# Mutating a nanobody against a Chloroflexota ferredoxin domain

The target was a (2Fe-2S) ferredoxin domain-containing protein from Chloroflexota.

Target sequence: MAYRLYLCNGPHCTARGADTTRRALEQALWELGLLTAVELQLSGCQDHCDHGPNLLIYPGACRYVGVTSERAAAIVACHLRNDTPIVAWQATPDMRRGAG

Starting nanobody, numbered sequentially along the chain: QVQLQESGGGLVQPGGSLRLSCAASGSTSSIYAIGWYRQVPGKERELVATIIRGLPPVFADSARGRFTISRGNAKNTVYLQMNNLKPEDTAVYYCWSILLGPDGRGTWGQGTQVTVSS

The two are predicted to dock like this:
Amino acid sequence: MAYRLYLCNGPHCTARGADTTRRALEQALWELGLLTAVELQLSGCQDHCDHGPNLLIYPGACRYVGVTSERAAAIVACHLRNDTPIVAWQATPDMRRGAG
Amino acid sequence: QVQLQESGGGLVQPGGSLRLSCAASGSTSSIYAIGWYRQVPGKERELVATIIRGLPPVFADSARGRFTISRGNAKNTVYLQMNNLKPEDTAVYYCWSILLGPDGRGTWGQGTQVTVSS
């Protein structure tokens, strides 16, 4: 199955290092031979800006927050190659901006 | 292909320590990531800690500050040092690895039981 990845490129995520996260994702995808099986796109604000960098993955609508370069590599290895999502790093309902 | 063999599990009292070992053999120079998952019966396996090629170690939030992960000199053995153990750390701990390249499927060891109980 092809995965679709949306990395937040809004102002808050960019300030927290989303470009470094993007590079780490691309490097891991290359090293694991996943470049043709995975679509990585940049997106605007995902309503989790205070917890960025944010990465949304389909299928499953899994939203990762605080995605540093080493966590990005781990997500590729664990979630994408090994089909084992890392639930502890995913957003909780109270993290959504405007959640009430 | 890589084969993984865990050791070091056992019974320990709360607050105690254990050191798990994972011996890797086979195509170990191709390892991209190697680390530890754990599983409580009836639940999904969850990441505990992993070493990824060229990067600092990665830890689950529950393990940060209490566990450390390291490799031996030849990089064929991975150690998980678990300190200040709590009853909720009770689980089967599995060594796990992923190899470089498109065919580097994940490999699991057989698991080692860790029980934290008075």

All structures and outcomes here were computed, and none was measured in an experiment.

## Trial 1: Arg105→Asn

Arg105→Asn, in the nanobody's CDR3, left predicted binding essentially unchanged. The arginine only grazed the target's Arg81, and the shorter, neutral asparagine did the same. We kept the starting design as the reference, the best design so far.

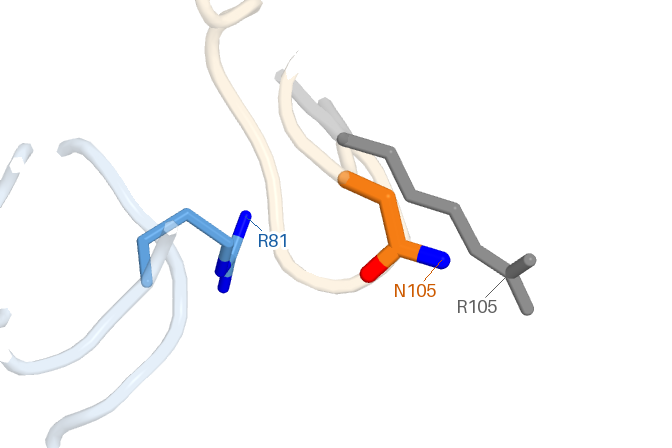
Arg105→Asn beside Arg81, with the old side chain in gray, the new one in orange and the target in blue. Throughout, dashed lines are the polar contacts of just the one model drawn; a bond that most other predictions lack is treated as absent in the text.

## Trial 2: Ile98→Val + Pro102→Asp

With these two CDR3 mutations, predicted binding improved, giving us a new reference. The smaller valine kept isoleucine's contacts with the target's Leu32 and Arg81 but released Asn82, which the binder's Trp108 now met. Proline had rested on target Gly33, whereas aspartate only brushed Leu32, Gly33 and Arg81. The loop may have settled more comfortably, but we could credit neither mutation alone.

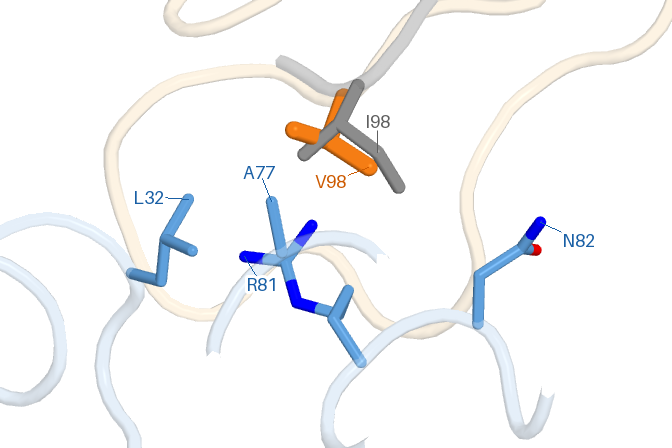
Ile98→Val with target Leu32, Ala77, Arg81 and Asn82.

## Trial 3: Arg105→Asn

On the new reference, Arg105→Asn ranked about the same and was dropped. Asparagine added a faint touch of target Asn82 to the one with Arg81. The backbone of the binder's Gly106 also gained a hydrogen bond to Asn82, with no evident benefit.

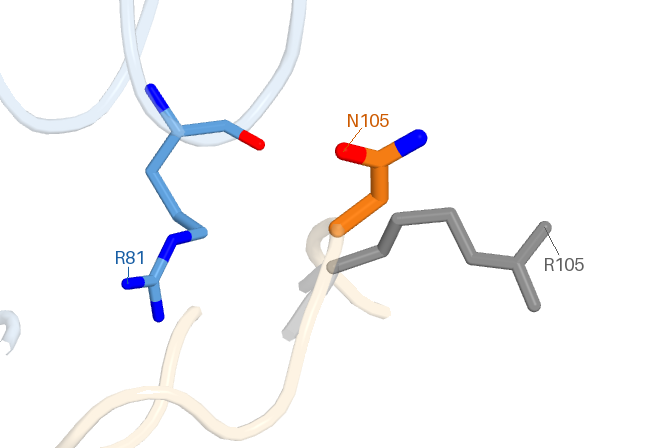
Arg105→Asn near target Arg81.

## Trial 4: Tyr32→Phe

Tyr32→Phe, in CDR1, made no clear difference to predicted binding, so the reference stayed. Both rings lay against the target's Ala28, Glu31, Leu32 and Ala77, suggesting that the hydroxyl was dispensable on this largely nonpolar patch. The binder's Trp96 picked up a hydrogen bond to target Asn82.

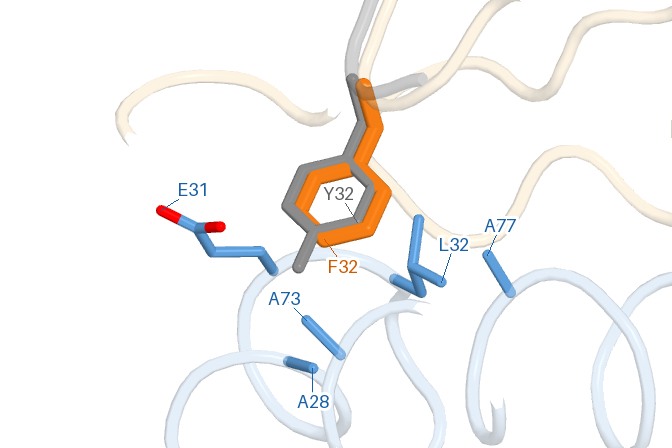
Tyr32→Phe among target Ala28, Glu31, Leu32, Ala73 and Ala77.

## Trial 5: Gly101→Phe + Asp102→Ile

This CDR3 pair was inferior by the score, and we left it behind. Phenylalanine kept glycine's backbone hydrogen bond to target Glu31 and leaned on Trp30 and Glu31. The backbone bond to target Arg81 passed from position 101 to the new isoleucine.

The binder also gained a salt bridge from Arg53 to target Glu31 and a hydrogen bond from Trp96 to target Asn82. The contacts therefore did not explain the decline, though losing glycine's flexibility may have mattered.

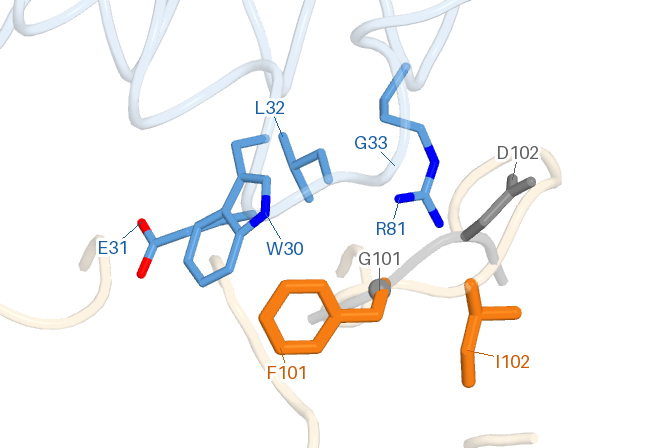
Gly101→Phe + Asp102→Ile with target Trp30, Glu31, Leu32, Gly33 and Arg81.

## Trial 6: Leu55→Phe

The design carrying Leu55→Phe, in CDR2, was predicted to bind more tightly and became the reference. Leucine had rested only on target Glu70, while phenylalanine reached Ala24, Ser69, Glu70 and Ala73. The broad ring probably covered helical surface that small target side chains leave accessible.

Elsewhere in the binder, Pro56 eased off target Glu70, Arg105 formed a salt bridge with target Asp83, and the Gly106 backbone bonded to target Asn82.

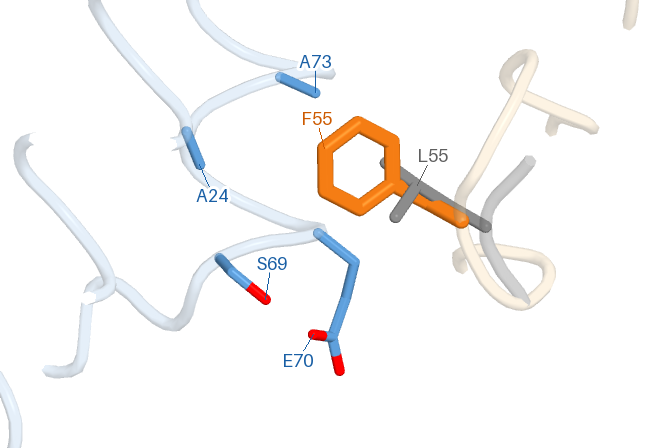
Leu55→Phe with target Ala24, Ser69, Glu70 and Ala73.

## Trial 7: Asp103→Ile + Arg105→Lys

Predicted binding held level with these CDR3 mutations, and neither was kept. Position 103 merely skimmed target Arg81, whether acidic or hydrophobic. Lysine preserved the positive charge at 105 but lost the salt bridge to target Asp83, making only slight contact with Arg81, Asn82 and Asp83.

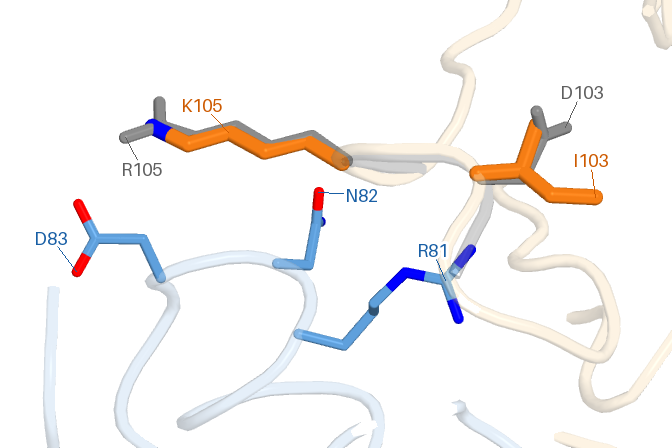
Asp103→Ile + Arg105→Lys beside target Arg81, Asn82 and Asp83.

## Trial 8: Val58→Lys

Val58→Lys, in CDR2, made the nanobody far less likely to bind, by the model, and was rejected. Valine had nestled against the target's Glu70 and Trp89, but the mutant could not be placed reliably. A long, charged side chain probably fitted poorly in that snug space, even with a glutamate nearby.

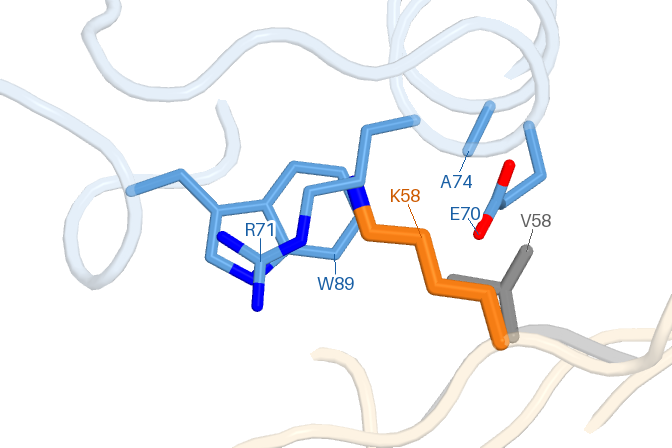
Val58→Lys laid onto the earlier pose, with target Glu70, Arg71, Ala74 and Trp89.

## Trial 9: Arg105→Asn

On this reference, Arg105→Asn again left predicted binding about where it was, and we kept arginine. This time the salt bridge to target Asp83 was lost, leaving light touches on Arg81 and Asn82. Backbone hydrogen bonds from the binder's Leu99 and Gly104 to target Arg81 went too. The bridge appeared to be worth little, perhaps because exposed ion pairs compete with water.

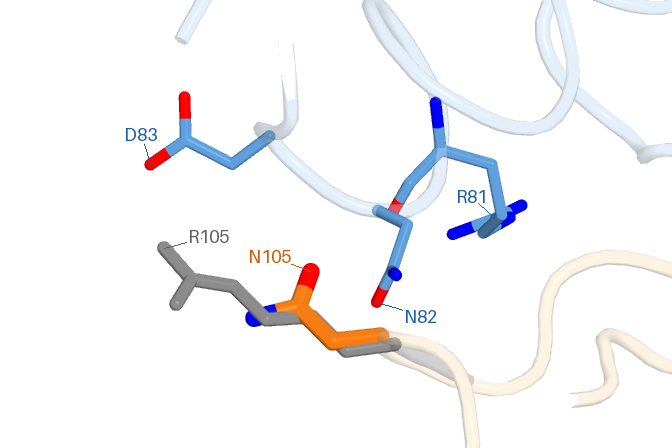
Arg105→Asn with target Arg81, Asn82 and Asp83.

## Trial 10: Phe55→Ser

Phe55→Ser reduced predicted binding, so phenylalanine stayed. The small, polar serine made no lasting contact where the CDR2 ring had covered target Ala24, Ser69, Glu70 and Ala73. The binder's Pro56 returned to target Glu70, and its Arg64 no longer sat close to the like-charged target Arg71, but these changes apparently could not replace the ring.

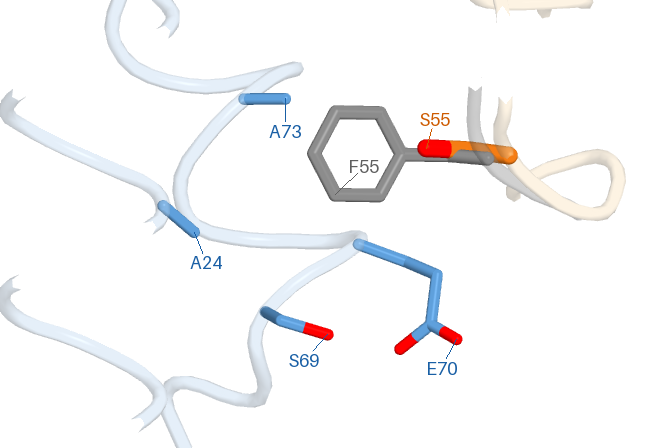
Phe55→Ser with target Ala24, Ser69, Glu70 and Ala73.

## Trial 11: Tyr32→Phe + Asp103→Ala

This combination of CDR1 and CDR3 mutations was superior by the score and became the reference. Phenylalanine retained tyrosine's contacts with target Ala28, Glu31, Leu32 and Ala77, and alanine, like aspartate, hardly reached target Arg81. The binder's Phe55 extended its coverage to target Gln27.

Tyr32→Phe had been neutral on an earlier reference, and Asp103→Ala was never tried alone, so the source of the gain remained open.

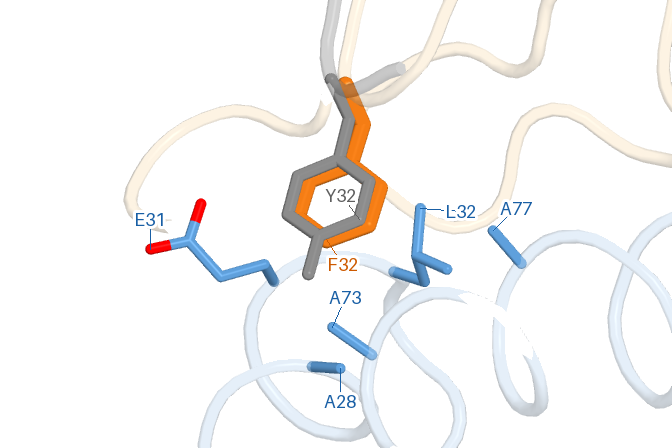
Tyr32→Phe against target Ala28, Glu31, Leu32, Ala73 and Ala77.

## Trial 12: Phe32→Val + Pro56→Gly

These mutations, in CDR1 and CDR2, ranked worse and were discarded. Valine held on to target Leu32 but lost Ala28, Glu31 and Ala77, while glycine gave up proline's slight contact with target Glu70.

CDR2 seemed to shift: its Phe55 left target Ser69 and Glu70 for Ala28, its Ile52 met Ala77, and its Gly54 backbone bonded to Gln27. The binder's Leu100 also lost target Glu31. A smaller side chain at 32, a looser loop, or both could have been responsible.

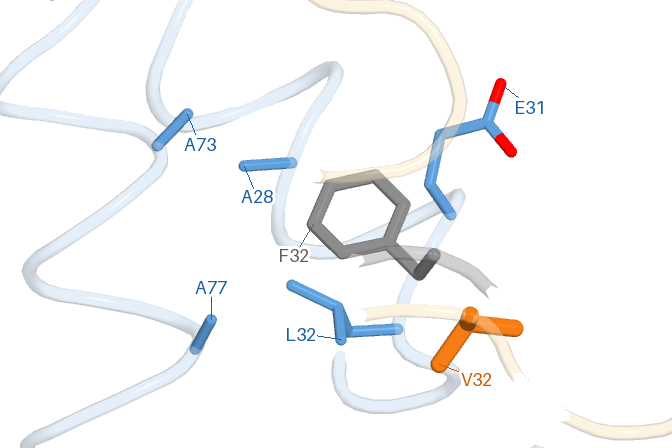
Phe32→Val with target Ala28, Glu31, Leu32, Ala73 and Ala77.

## Trial 13: Phe32→Asp + Arg53→His

Predicted binding fell sharply with this pair, and the reference stood. The model found no dependable arrangement for the complex. Aspartate would have put a negative charge on the ring's largely nonpolar patch, close to target Glu31. Histidine removed a CDR2 arginine that had lightly touched that same glutamate. The aspartate was the likelier cause, although the trial did not separate them.

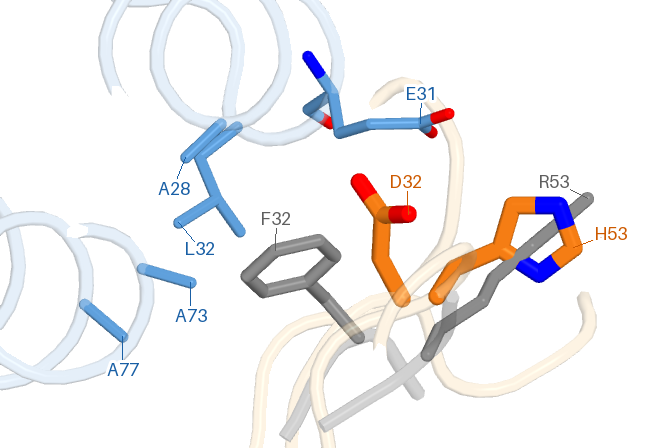
Phe32→Asp + Arg53→His with target Ala28, Glu31, Leu32, Ala73 and Ala77.

## Trial 14: Gly106→Lys

With Gly106→Lys in CDR3, the nanobody was predicted to bind more weakly, so we retained glycine. Lysine lay against target Asn82 in place of glycine's backbone hydrogen bond. The binder's Val98 gained contact with target Leu32, but its Leu99 lost the backbone bond to target Arg81 and its Arg105 lost the bridge to Asp83. Since those two losses were tolerated in trial 9, the cost more plausibly came from crowding a position suited to glycine.

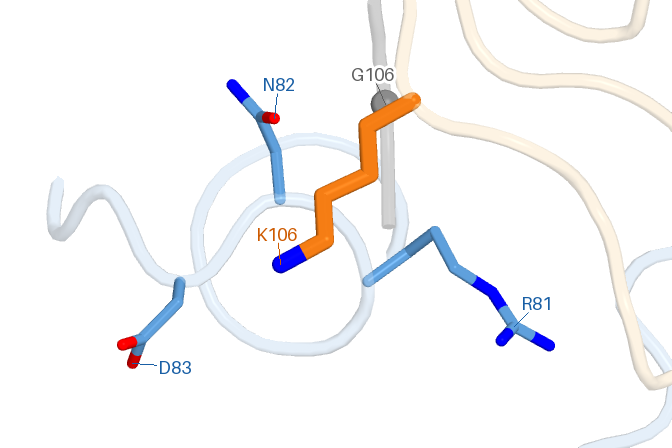
Gly106→Lys beside target Arg81, Asn82 and Asp83.

## Trial 15: Phe32→Tyr + Phe55→Leu

Restoring these starting residues in CDR1 and CDR2 reduced predicted binding, and both phenylalanines were kept. Tyrosine still met target Glu31, Leu32 and Ala77 but lost Ala28. Leucine only skimmed target Glu70 and Ala73, abandoning Ala24, Gln27 and Ser69. The binder's Pro56 regained target Glu70, while its Val58 lost Ala74. The single mutations in trials 4 and 6 suggested that position 55 mattered more.

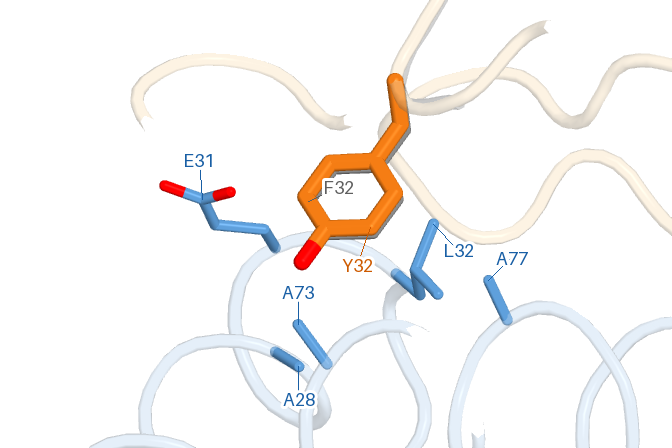
Phe32→Tyr with target Ala28, Glu31, Leu32, Ala73 and Ala77.

## Trial 16: Gly101→Leu + Gly106→Ile

This CDR3 variant ranked far worse and went no further. Leucine preserved the backbone hydrogen bonds to target Glu31 and Arg81, while isoleucine traded the backbone bond to Asn82 for simple contact. The binder's Val98 gained target Leu32, and its Arg105 lost the bridge to Asp83. Such modest changes hardly explained so large a drop, but replacing two glycines may have strained the loop.

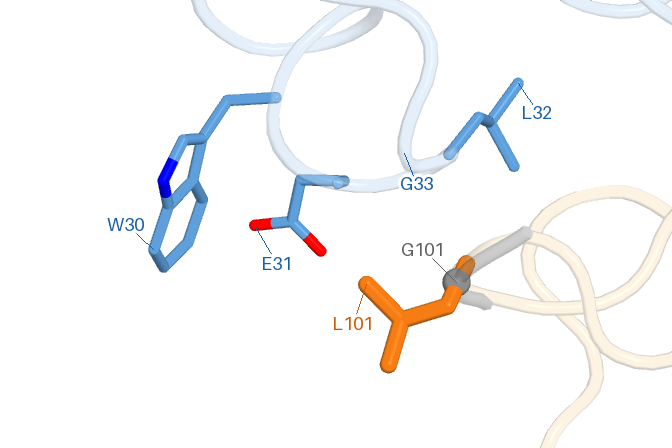
Gly101→Leu with target Trp30, Glu31, Leu32 and Gly33.

## Trial 17: Ile52→Asn + Trp96→Phe

By the model, this double mutant was much less likely to bind, and we set it aside. No trustworthy pose emerged. Ile52, in CDR2, had covered target Ala73 and Ala74, which offer asparagine no side-chain hydrogen bonds. Trp96, in CDR3, had spanned target Ala77, Cys78 and Asn82, a stretch that the smaller phenylalanine might not fill. Either loss could have been decisive.

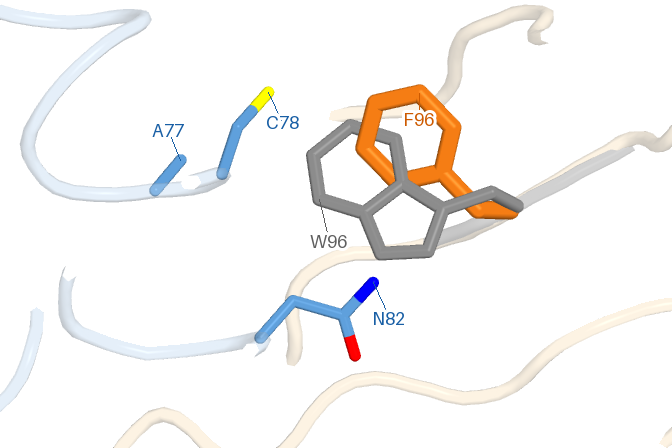
Trp96→Phe laid onto the earlier pose, with target Ala77, Cys78 and Asn82.

## Trial 18: Arg53→Tyr + Gly104→Met

The pair proved inferior by the score and was not carried forward. In CDR2, tyrosine lost arginine's slight contact with target Glu31. In CDR3, methionine kept glycine's backbone hydrogen bond to target Arg81 and added nothing. The contacts revealed little, so a lost charge attraction or a stiffer loop remained only possibilities.

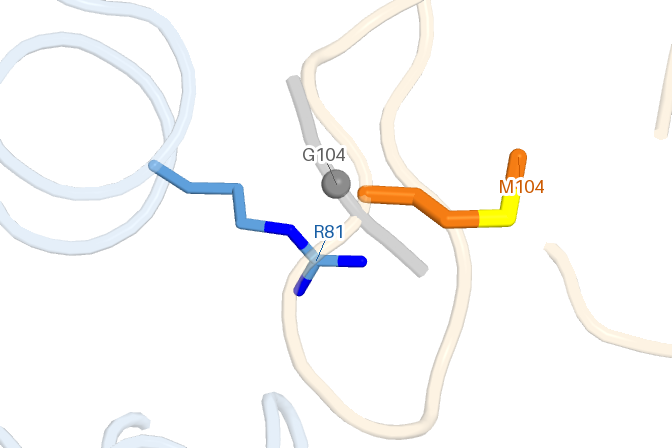
Gly104→Met beside target Arg81.

## Trial 19: Phe55→Leu + Gly106→Ser

Predicted binding was greatly reduced by these mutations, and the reference remained. In CDR2, leucine kept only target Glu70 from the ring's footprint. In CDR3, serine still hydrogen-bonded to target Asn82. The binder's Val98 gained target Leu32, but its Val58 lost Ala74, its Gly101 lost the bond to Arg81, and its Arg105 lost the bridge to Asp83. The costs of removing the ring and the glycine may have added up.

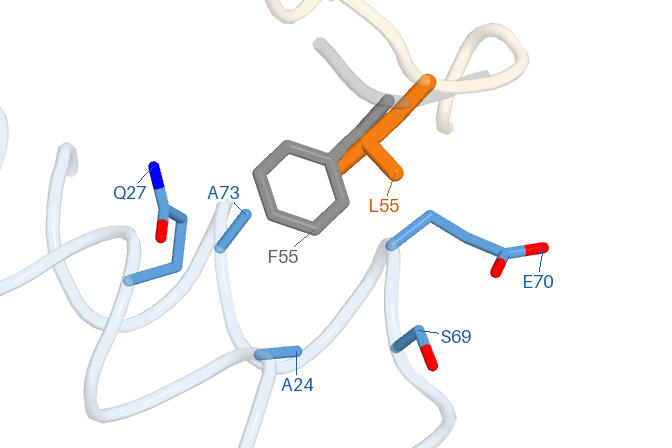
Phe55→Leu with target Ala24, Gln27, Ser69, Glu70 and Ala73.

## Tyr32→Phe + Leu55→Phe + Ile98→Val + Pro102→Asp + Asp103→Ala

The best design overall was the reference from trial 11, which carried these five mutations. It ranked far better than the starting nanobody, although the model was only moderately confident in its interface.

Final sequence: QVQLQESGGGLVQPGGSLRLSCAASGSTSSIFAIGWYRQVPGKERELVATIIRGFPPVFADSARGRFTISRGNAKNTVYLQMNNLKPEDTAVYYCWSVLLGDAGRGTWGQGTQVTVSS

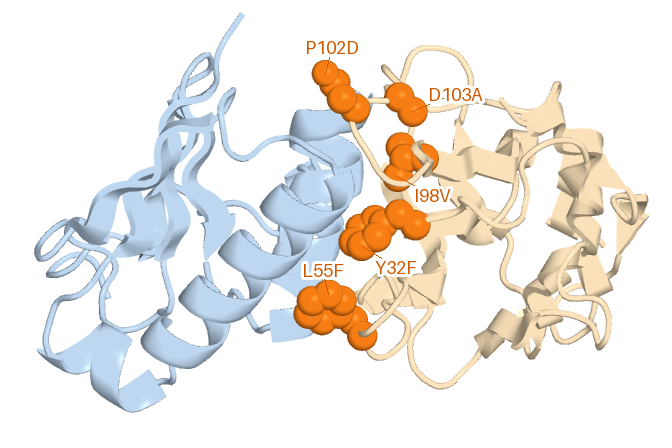
The final complex, with the target in pale blue, the binder in pale orange and the side chains that differ from the start as orange spheres.

## What this target wanted from a binder

The predictions favored nonpolar side chains spread across the target's helices. The clearest case was binder Phe55, which covered target Ala24, Gln27, Ser69, Glu70 and Ala73 and outranked both leucine and serine. Binder position 32 appeared to need an aromatic ring over target Ala28, Glu31, Leu32 and Ala77. Compact, hydrophobic Val58 suited target Glu70, Ala74 and Trp89. The binder's Ile52 and Trp96 also looked worth preserving, though they were only changed together.

The framework contributed Tyr37 against target Cys78 and Thr84, Leu47 against Cys78 and Trp89, and a salt bridge from Asp61 to target Arg71. None of these was tested.

CDR3 held the target's Glu31, Arg81 and Asn82 largely through backbone hydrogen bonds. Every variant that replaced binder Gly101, Gly104 or Gly106 ranked worse, though only position 106 was tested alone. Positions 103 and 105 were more forgiving, and the salt bridge to target Asp83 seemed optional.

The predictions thus argued against putting charge into the nonpolar contacts, shrinking the aromatic rings, or adding side chains at those CDR3 glycines.